The starting design was an antibody Fv that found no settled position on its target, an acyl carrier protein from Gammaproteobacteria. All the structures and effects described here came from comparing computed models, and none was measured.

Target sequence: MSTVNVSQILEAIENANLVADVTALDLDKPLRDQGIDSLDFSGVLFNVEEAFGIEIPDDDIDGIQTINQIVTYVNAKV

Starting design: VH: QVQLVQSGAEVRKPGASVTVSCKTSGYTFTNSYIVWVRQAPGQGLEWMGVIIAPVGKAYFAQKFKGRVTLTRDTSTSTVFMELSSLRSDDTAIYYCARSGFVEADDDYFQKIIFWGQGTLVTVSS VL: DIVMTQSPLSLPVTPGEAASISCRSSQSLLDSDGYNYLDWYLQKPGQSPQLLIYLASNRLTGVPHRFSGSGSGTEFTLKISRVEAEDVGVYYCMQDLKPITFGQGTKVEIK

Here is the predicted structure of the unmutated complex.
Amino acid sequence: MSTVNVSQILEAIENANLVADVTALDLDKPLRDQGIDSLDFSGVLFNVEEAFGIEIPDDDIDGIQTINQIVTYVNAKV
Amino acid sequence: QVQLVQSGAEVRKPGASVTVSCKTSGYTFTNSYIVWVRQAPGQGLEWMGVIIAPVGKAYFAQKFKGRVTLTRDTSTSTVFMELSSLRSDDTAIYYCARSGFVEADDDYFQKIIFWGQGTLVTVSS
Amino acid sequence: DIVMTQSPLSLPVTPGEAASISCRSSQSLLDSDGYNYLDWYLQKPGQSPQLLIYLASNRLTGVPHRFSGSGSGTEFTLKISRVEAEDVGVYYCMQDLKPITFGQGTKVEIK
């Protein structure tokens, strides 16, 4: 398992340069309901993959729509 | 308010399979991963694997790969552990445990906080 | 796998005495974020494990202040400043930097 905290996920989102203020994001609300369209969301997930050295298969994406779900996914993935 | 309630004790013969259920309560089932840990009589804790509640994907300790299956049902907030090809040294208490968030230095981390009551599985001829 | 080695394995204590439990890992648990991914659990007789200390030195809410954790890298210590009867049980260190592994446990009992 890799271990990450919420701030590391927010930093990965911020480093994608797709969101003006990551501190305004709701951790339990889908990112696409917070002004991050589907293209930008794909960019967020790519940046998470790069930051933590993981691959996120398309089949997993429906279960990782919120920041907290992304954190849970990265923390549990070996 | 997070609670994990496991199914009752099981007795099996070698070569059989067993399934232990773990029902969780709480509105954040999909914000957690659930681990399975076993404890043989008089022995220490042994991690078996993890299931990612929001996606249903599981990962296993090398010792248990091929014999353990983890599944979940999000509609009932329940996780299932099936252990196959049972041997007498699989006799143990099996625990499910769920992640929660804790704080350090104004940041949040996931740690295994909430534990089920344990399920005794006895394998004997 | 990261091997976690505890000492002592058995620790009889007189009530009111301090107790100290050592945990050593086969690899550094210090991550690039500056945190040590080492947690301490207590399993009281007949009960499920309970988290006491996370990230080497942080007490979970509700854990008495007589419990403290310290250490970094590969060597960690759990201390109980004044052992009480309710502190009996088996203490486990655990790492979750890699796939989870536990120490062998340290049985603390009143003598």
């Amino acid at each position: 398992m890799s271990t990450v905290n919420v701030s590391q996920i927010l930093e990965a989102i911020e480093n994608a340069n797709l969101v003006a203020d990551v501190t305004a994001l709701d951790l339990d609300k889908p990112l696409r309901d917070q002004g991050i369209d589907s293209l930008d969301f794909s960019g967020v997930l790519f940046n998470v993959e790069e930051a933590f050295g993981i691959e996120i298969p398309d089949d997993d994406i429906d279960g990782i729509q919120t920041i907290n779900q992304i954190v849970t996914y990265v923390n549990a993935k070996v | 308010q997070v609670q994990l309630v496991q199914s009752g004790a099981e007795v099996r013969k070698p070569g059989a399979s067993v399934t232990v259920s773990c029902k969780t309560s709480g509105y954040t089932f999909t914000n957690s991963y659930i681990v399975w840990v076993r404890q043989a009589p008089g022995q220490g804790l042994e991690w078996m694997g993890v299931i990612i509640a929001p996606v249903g994907k599981a990962y296993f300790a090398q010792k248990f790969k091929g014999r353990v299956t983890l599944t979940r049902d999000t509609s009932t907030s329940t996780v299932f552990m099936e252990l196959s090809s049972l041997r007498s040294d699989d006799t143990a208490i099996y625990y499910c445990a769920r992640s929660g968030f804790v704080e350090a230095d104004d940041d949040y981390f996931q740690k295994i906080i909430f534990w089920g009551q344990g399920t005794l599985v006895t394998v004997s001829s | 796998d990261i091997v976690m080695t505890q000492s002592p394995l058995s620790l009889p204590v007189t009530p009111g005495e301090a107790a100290s439990i050592s945990c050593r890992s086969s690899q550094s648990l210090l991550d690039s974020d500056g945190y040590n991914y080492l947690d301490w659990y207590l399993q009281k007789p007949g009960q499920s494990p309970q988290l006491l200390i996370y990230l080497a030195s942080n007490r979970l809410t509700g854990v008495p202040h007589r419990f403290s954790g310290s250490g970094s890298g590969t060597e960690f210590t759990l201390k109980i400043s004044r052992v009480e009867a309710e502190d009996v049980g088996v203490y486990y260190c655990m790492q979750d930097l890699k796939p989870i592994t536990f120490g062998q446990g340290t049985k603390v009992e009143i003598k």

Binder residues carry H: for the heavy chain or L: for the light, and unprefixed residues belong to the target. Numbering runs sequentially along each chain.

The first candidate carried H:Gln110Leu in CDR-H3, where the glutamine had no contacts that could be trusted. Swapping in leucine was predicted to make the Fv a stronger binder. The complex now had a defined pose, with the leucine against Val71, Thr72 and Asn75, probably because an aliphatic side chain suited the methyl groups on this helix. This became the current lead.

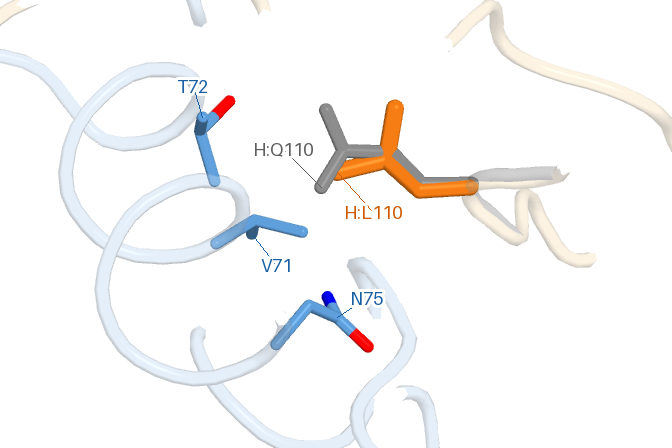
H:Gln110Leu beside Val71, Thr72 and Asn75, with the old side chain gray, the new one orange and target residues blue. Only one of the repeated predictions is pictured each time, with dashes for its possible hydrogen bonds; the description keeps to bonds found in a majority of the models.

Next came H:Asp107Asn with L:Asp31Leu. The CDR-H3 aspartate hydrogen-bonded to Asn5 and Ser7, including the Ser7 backbone, while the CDR-L1 aspartate only grazed Thr3. The variant's predicted affinity sank below that of the current lead, and its pose became uncertain. A carboxylate may suit the start of that helix better than an amide, though neither substitution was tested alone.

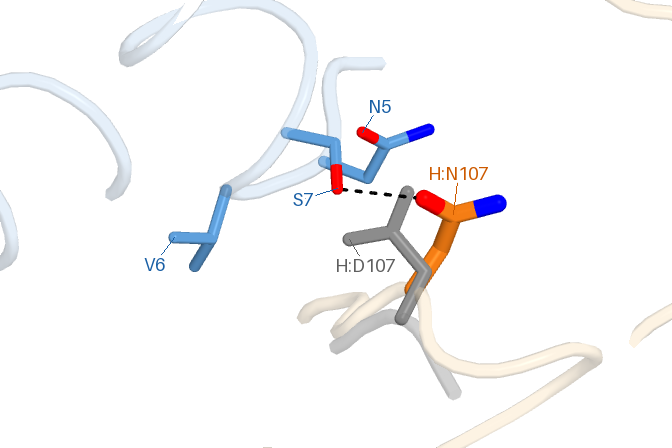
H:Asp107Asn with Asn5, Val6 and Ser7.

Another candidate combined H:Tyr33Phe, H:Phe109Lys and L:Tyr37Trp. In CDR-H1, H:Tyr33 touched Met1, Thr72 and Ala76 and hydrogen-bonded to Ser2; H:Phe109 lay on Asn5, and L:Tyr37 on Ser2 and Thr3. Modelled binding deteriorated sharply, leaving no reliable placement. The missing hydroxyl, the new charge or the larger ring could each have disturbed the hold on the target's N-terminus.

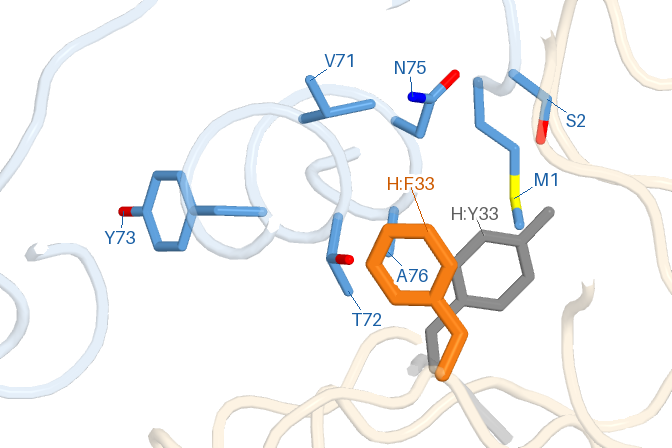
H:Tyr33Phe laid onto the earlier pose, with Met1, Ser2, Thr72 and Ala76.

In CDR-H2, H:Pro54Arg was paired with H:Tyr59Ala. The proline rested on Gly63 and Thr72, and the tyrosine lay against Lys77 and Val78, hydrogen-bonding to the lysine. These swaps were expected to leave a much weaker binder. No dependable pose remained, perhaps because arginine needed more room than proline, or because alanine gave up the contact with the target's C-terminus.

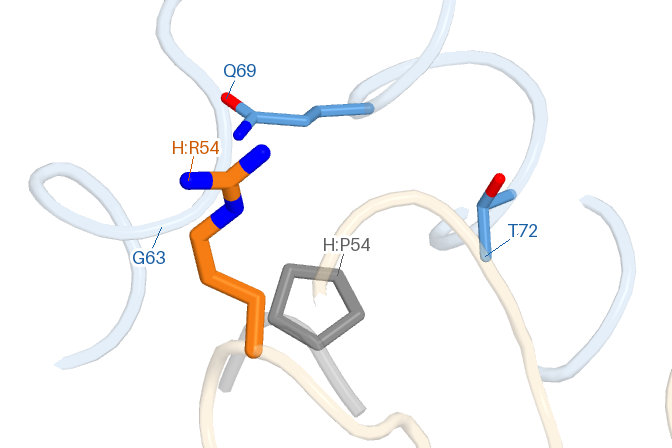
H:Pro54Arg laid onto the earlier pose, with Gly63, Gln69 and Thr72.

H:Leu110Tyr and L:Leu97Phe turned two leucines into aromatics. The first sat on Val71, Thr72 and Asn75; the second, in CDR-L3, touched Thr3 and shared a backbone hydrogen bond with Met1. Computed affinity fell far below that of the current lead. The Fv no longer docked convincingly, suggesting that at least one site could not accommodate a ring.

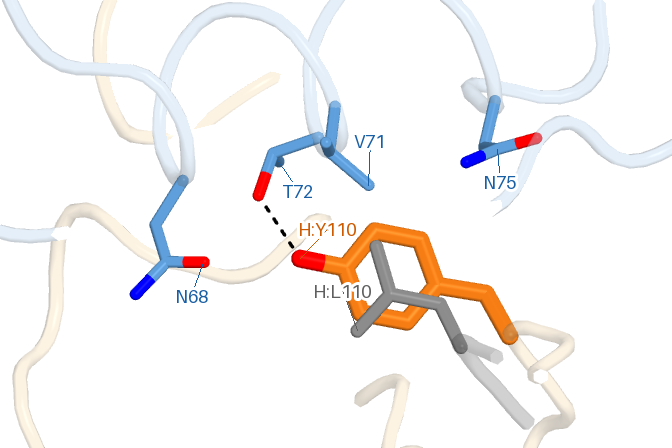
H:Leu110Tyr with Asn68, Val71, Thr72 and Asn75.

Within CDR-H3, H:Phe101Val and H:Phe109Glu replaced one ring that covered Val6, Asn68 and Val71 and another that met Asn5. Predicted binding deteriorated, and the pose was again unresolved. Lost aromatic surface was a plausible cause, although the added negative charge may also have mattered.

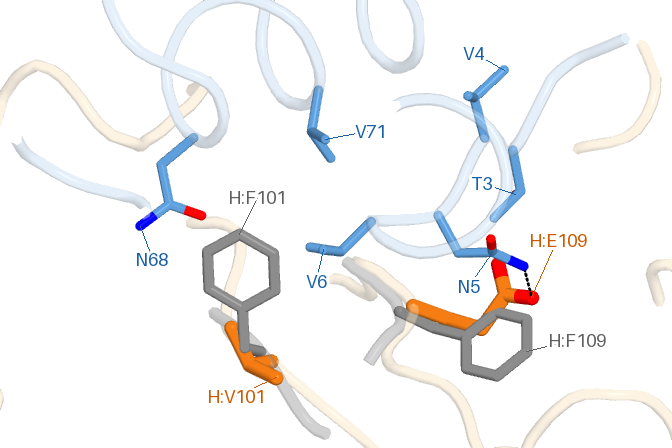
H:Phe109Glu and H:Phe101Val with Thr3, Asn5, Val6, Asn68 and Val71.

H:Tyr59Trp and L:Tyr37Leu changed the tyrosines facing the target's two ends, the first at Lys77 and Val78 and the second at Ser2 and Thr3. Together they were predicted to leave about as good a binder. Both replacements kept the same neighbours. The hydrogen bond to Lys77 went, but others formed from H:Lys111 to Thr3 and from L:Asp33 to Gln8, possibly in compensation. The current lead was kept.

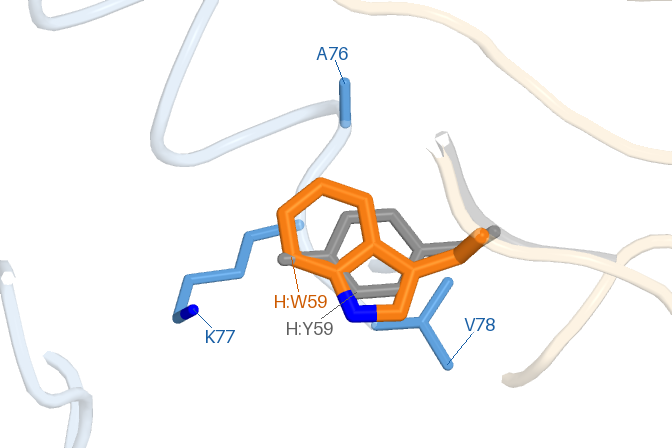
H:Tyr59Trp with Ala76, Lys77 and Val78.

The following candidate joined H:Thr30Leu to H:Phe101Tyr. The threonine only brushed Gln69, whereas the phenylalanine sat against Val6, Asn68 and Val71. Predicted affinity rose above that of the current lead. The tyrosine preserved the ring's contacts and added a hydrogen bond to Asn68, while H:Leu30 remained peripheral and H:Asp107 lost its bond to Asn5. The new hydroxyl offered the simplest explanation, but its effect was not isolated. Both substitutions were carried forward.

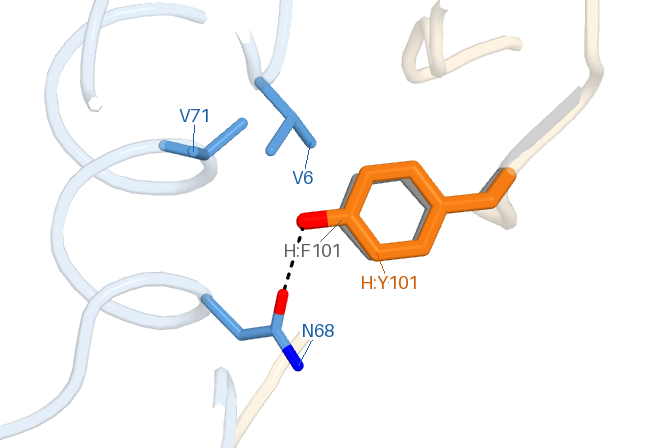
H:Phe101Tyr with Val6, Asn68 and Val71.

On that background came H:Tyr33Leu, H:Ile113Val and L:Tyr37Gln. Here H:Tyr33 contacted Thr72 and Ala76, L:Tyr37 contacted Thr3, and H:Ile113 had no consistent partner on the target. Modelled binding improved greatly. H:Leu33 reached Asn75 as well as Thr72 and Ala76, L:Gln37 just skimmed Thr3 and Lys77, and H:Val113 stayed out of steady contact. H:Asp107 regained its bond to Asn5, while H:Tyr59 lost its own to Lys77. Removing two bulky rings may have let the surfaces fit better. This candidate, with all three substitutions, became the current lead.

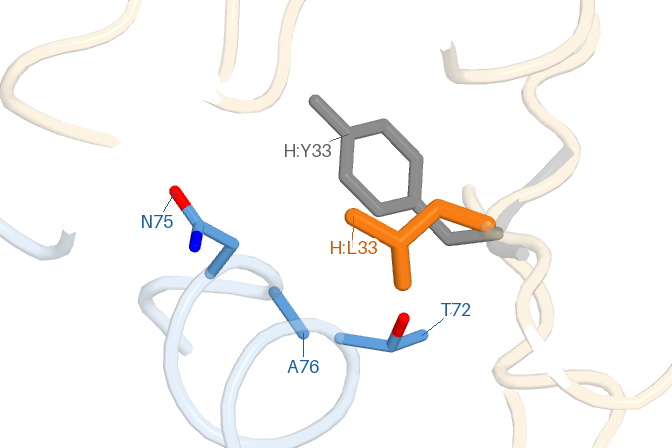
H:Tyr33Leu with Thr72, Asn75 and Ala76.

H:Ala104Val was then tried with L:Gln37Phe. The CDR-H3 alanine made no lasting target contact, and the glutamine lay at the edge of Thr3 and Lys77. The pair was predicted to give a far weaker binder. The valine remained uninvolved, and the phenylalanine settled on Thr3, but hydrogen bonds from L:Asp31 to Thr3 and from L:Ser32 to the Ser2 backbone disappeared. The ring may have unsettled its own loop.

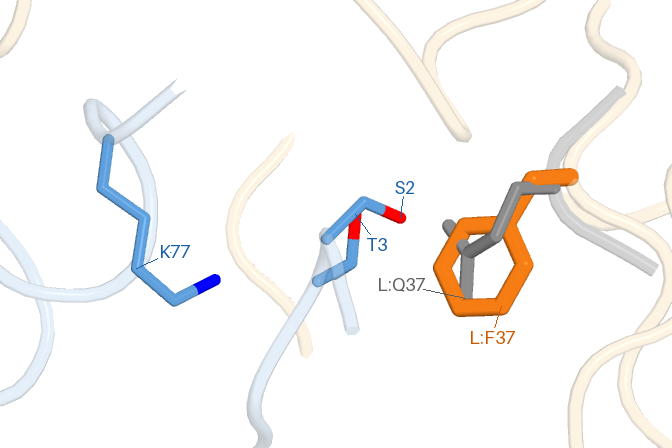
L:Gln37Phe with Ser2, Thr3 and Lys77.

L:Gln37Phe was also made alone, replacing the same light touch on Thr3 and Lys77. Computed affinity dropped far below that of the current lead. The ring again met Thr3, as L:Asp31 lost its hydrogen bond to that residue and H:Phe109 lost contact with it. This substitution was thus sufficient for a large predicted loss, probably by displacing better partners of Thr3.

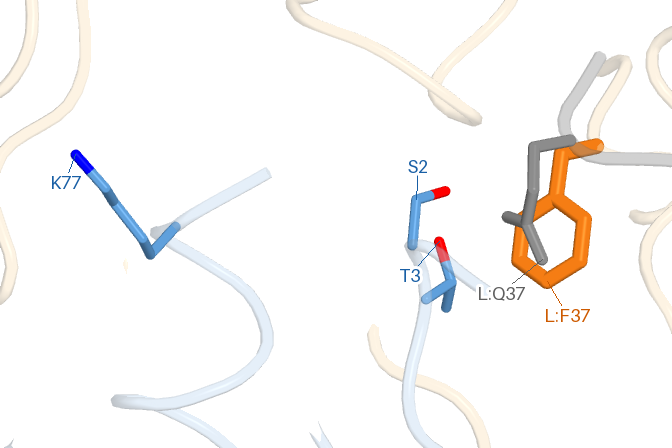
L:Gln37Phe beside Ser2, Thr3 and Lys77.

A related candidate combined L:Asp33Asn with L:Gln37Phe. While the glutamine hardly reached Thr3, the aspartate hydrogen-bonded to both its side chain and its backbone. Binding deteriorated in the prediction. The asparagine only grazed Gln8, the phenylalanine lay on Thr3, and L:Asp31 let go of that threonine. The contacts did not explain why the loss was smaller than with phenylalanine alone.

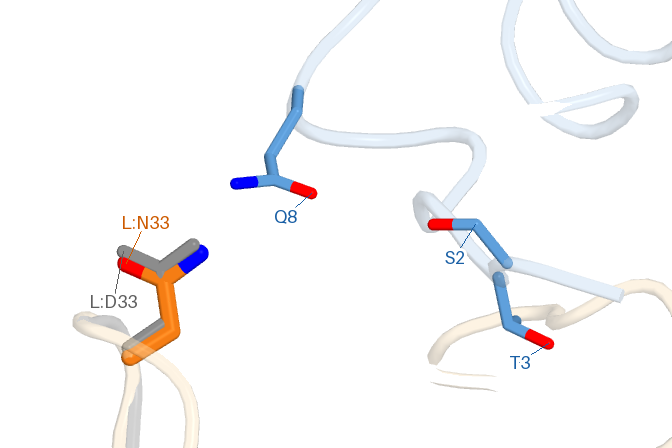
L:Asp33Asn with Ser2, Thr3 and Gln8.

H:Pro54Gly, H:Leu110Arg and L:Asp33Ser altered three loops at once. The proline touched Gly63, Gln69 and Thr72, the leucine touched Thr72 and Asn75, and the aspartate held Thr3. Swapping all three was expected to leave a much weaker binder. No trustworthy pose emerged. A looser CDR-H2, a charge against the helix and lost hydrogen bonds were all possible causes.

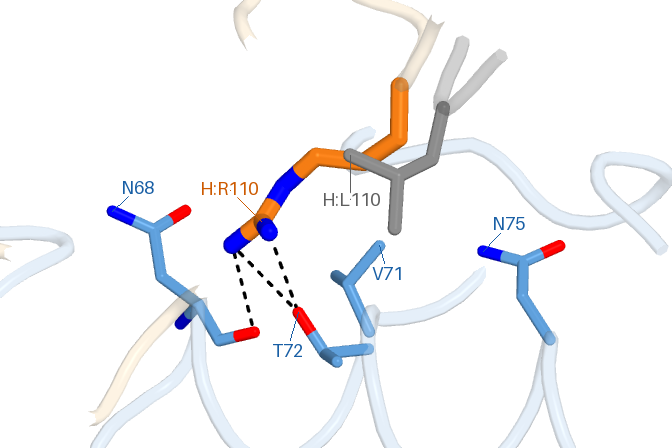
H:Leu110Arg with Asn68, Val71, Thr72 and Asn75.

The single substitution H:Leu33Phe replaced the leucine lying on Thr72, Asn75 and Ala76. Predicted affinity sank far below that of the current lead. Phenylalanine kept those contacts and added Met1, but L:Ser32 lost its hydrogen bonds to the Met1 backbone, and L:Asp33 its bond to the Thr3 backbone. The ring probably shifted the N-terminus away from CDR-L1, which would fit the earlier gain when tyrosine left this position.

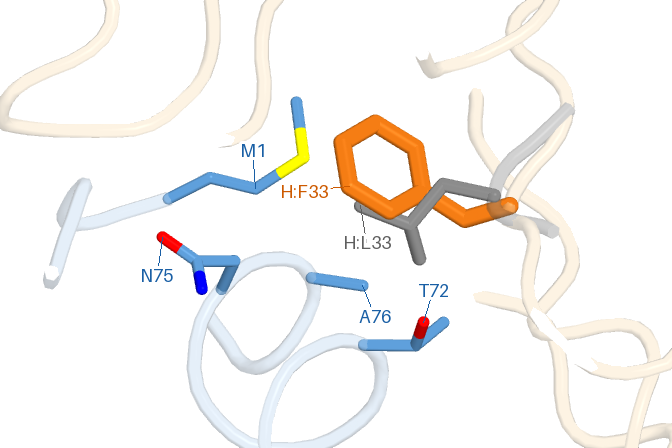
H:Leu33Phe with Met1, Thr72, Asn75 and Ala76.

H:Val55Asn changed a CDR-H2 residue nestled against Asp60, Gly63 and Tyr73. Computed binding deteriorated severely. The asparagine hydrogen-bonded to the Asp60 backbone and touched Ile64, but gave up Gly63 and Tyr73, and neighbouring H:Pro54 also left Gly63. The new polar bond apparently could not repay the loss of valine's compact nonpolar fit.

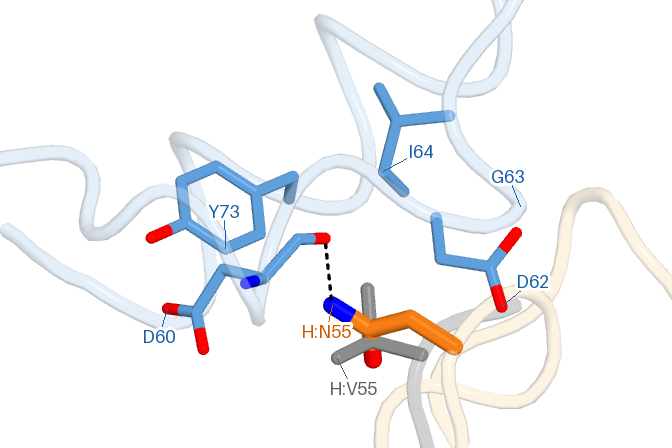
H:Val55Asn with Asp60, Gly63, Ile64 and Tyr73.

H:Ala104Val and L:Asp33Asn were then paired, the alanine having no regular target contact and the aspartate being bonded to Thr3. The swaps were predicted to leave a weaker binder. The valine still found no partner, the asparagine bonded to Gln8 instead of Thr3, and L:Ser32 lost its bond to the Ser2 backbone. This hinted that Thr3 preferred the carboxylate, though an indirect effect of the valine could not be excluded.

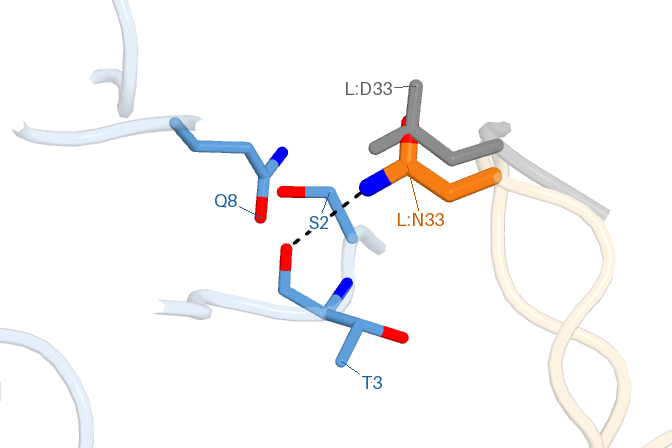
L:Asp33Asn beside Ser2, Thr3 and Gln8.

Another candidate brought together H:Ser32Gly, H:Tyr59Trp and L:Asp31Tyr. The serine brushed Thr72, the tyrosine rested on Val78, and the aspartate hydrogen-bonded to Thr3. Modelled affinity fell below that of the current lead. The glycine still brushed Thr72, the tryptophan moved to Lys77, and L:Tyr31 touched Thr3 without bonding to it. L:Ser32 also lost its backbone pairing with Met1, so a looser polar grip on the N-terminus may have contributed.

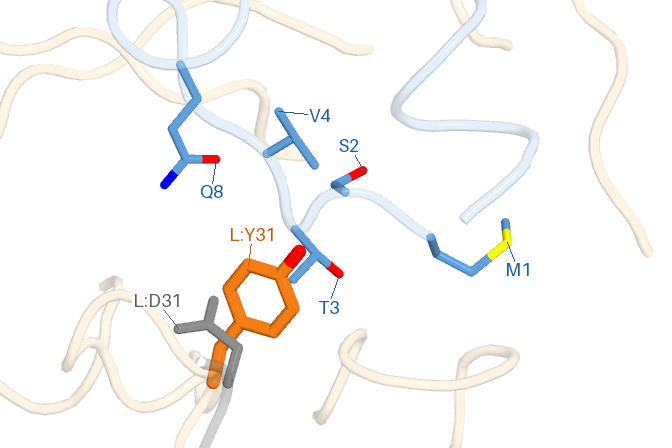
L:Asp31Tyr with Met1, Ser2, Thr3, Val4 and Gln8.

L:Tyr35Gly removed a CDR-L1 ring that lay against Thr3. Predicted binding deteriorated. Glycine made no steady contact, and the hydrogen bonds from L:Asp31 to Thr3 and from L:Ser32 to Met1 went too. The tyrosine probably both covered Thr3 and helped to keep the loop in shape.

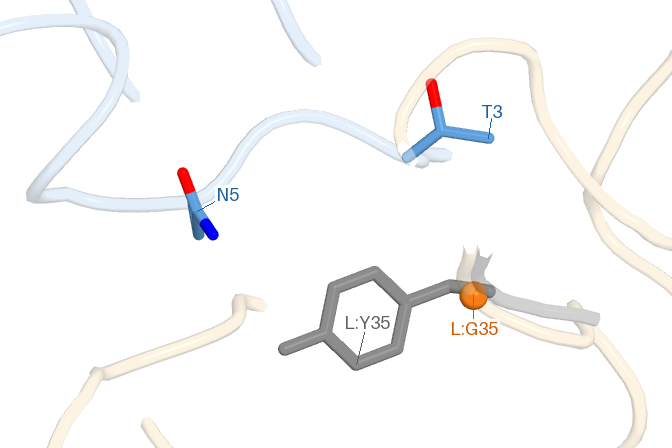
L:Tyr35Gly with Thr3 and Asn5.

The best design overall was the ninth candidate, which had accumulated H:Thr30Leu, H:Tyr33Leu, H:Phe101Tyr, H:Gln110Leu, H:Ile113Val and L:Tyr37Gln. It had a well-defined modelled interface and was predicted to bind far better than the starting design.

Final design: VH: QVQLVQSGAEVRKPGASVTVSCKTSGYTFLNSLIVWVRQAPGQGLEWMGVIIAPVGKAYFAQKFKGRVTLTRDTSTSTVFMELSSLRSDDTAIYYCARSGYVEADDDYFLKIVFWGQGTLVTVSS VL: DIVMTQSPLSLPVTPGEAASISCRSSQSLLDSDGYNQLDWYLQKPGQSPQLLIYLASNRLTGVPHRFSGSGSGTEFTLKISRVEAEDVGVYYCMQDLKPITFGQGTKVEIK

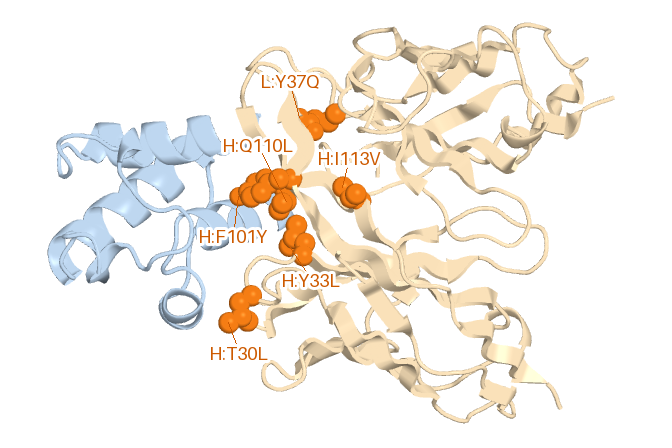
The whole final complex, with the target pale blue, the binder pale orange and the side chains that differ from the start as orange spheres.

Along the target helix from Asn68 to Ala76, the predictions favored medium-sized aliphatic side chains, specifically leucine at H:110 and H:33, each supported by a single substitution. Beside them, H:Tyr101 spanned Val6 and Val71 and bonded to Asn68. The patch around Gly63 and Tyr73 suited compact nonpolar residues, H:Val55 and probably H:Pro54. Salt bridges from H:Lys57 to Asp60 and from L:Asp96 to Lys77 also appeared in the model, but neither position was varied.

At the target's N-terminus, the predictions favored hydrogen bonding: aspartates at L:31 and L:33 for Thr3, L:Ser32 for the backbone of Met1 and Ser2, and H:Asp107 for Asn5 and Ser7, although evidence for the aspartates came only from combined substitutions. The rings of L:Tyr35 and H:Phe109 flanked this network, and glutamine at L:37 left it intact. The clearest things to avoid were phenylalanine at H:33 or L:37, asparagine at H:55 and glycine at L:35, with weaker evidence against aromatic or charged residues at H:110. A larger side chain that gained contact at the expense of the N-terminal hydrogen bonds was repeatedly predicted to be a poor trade.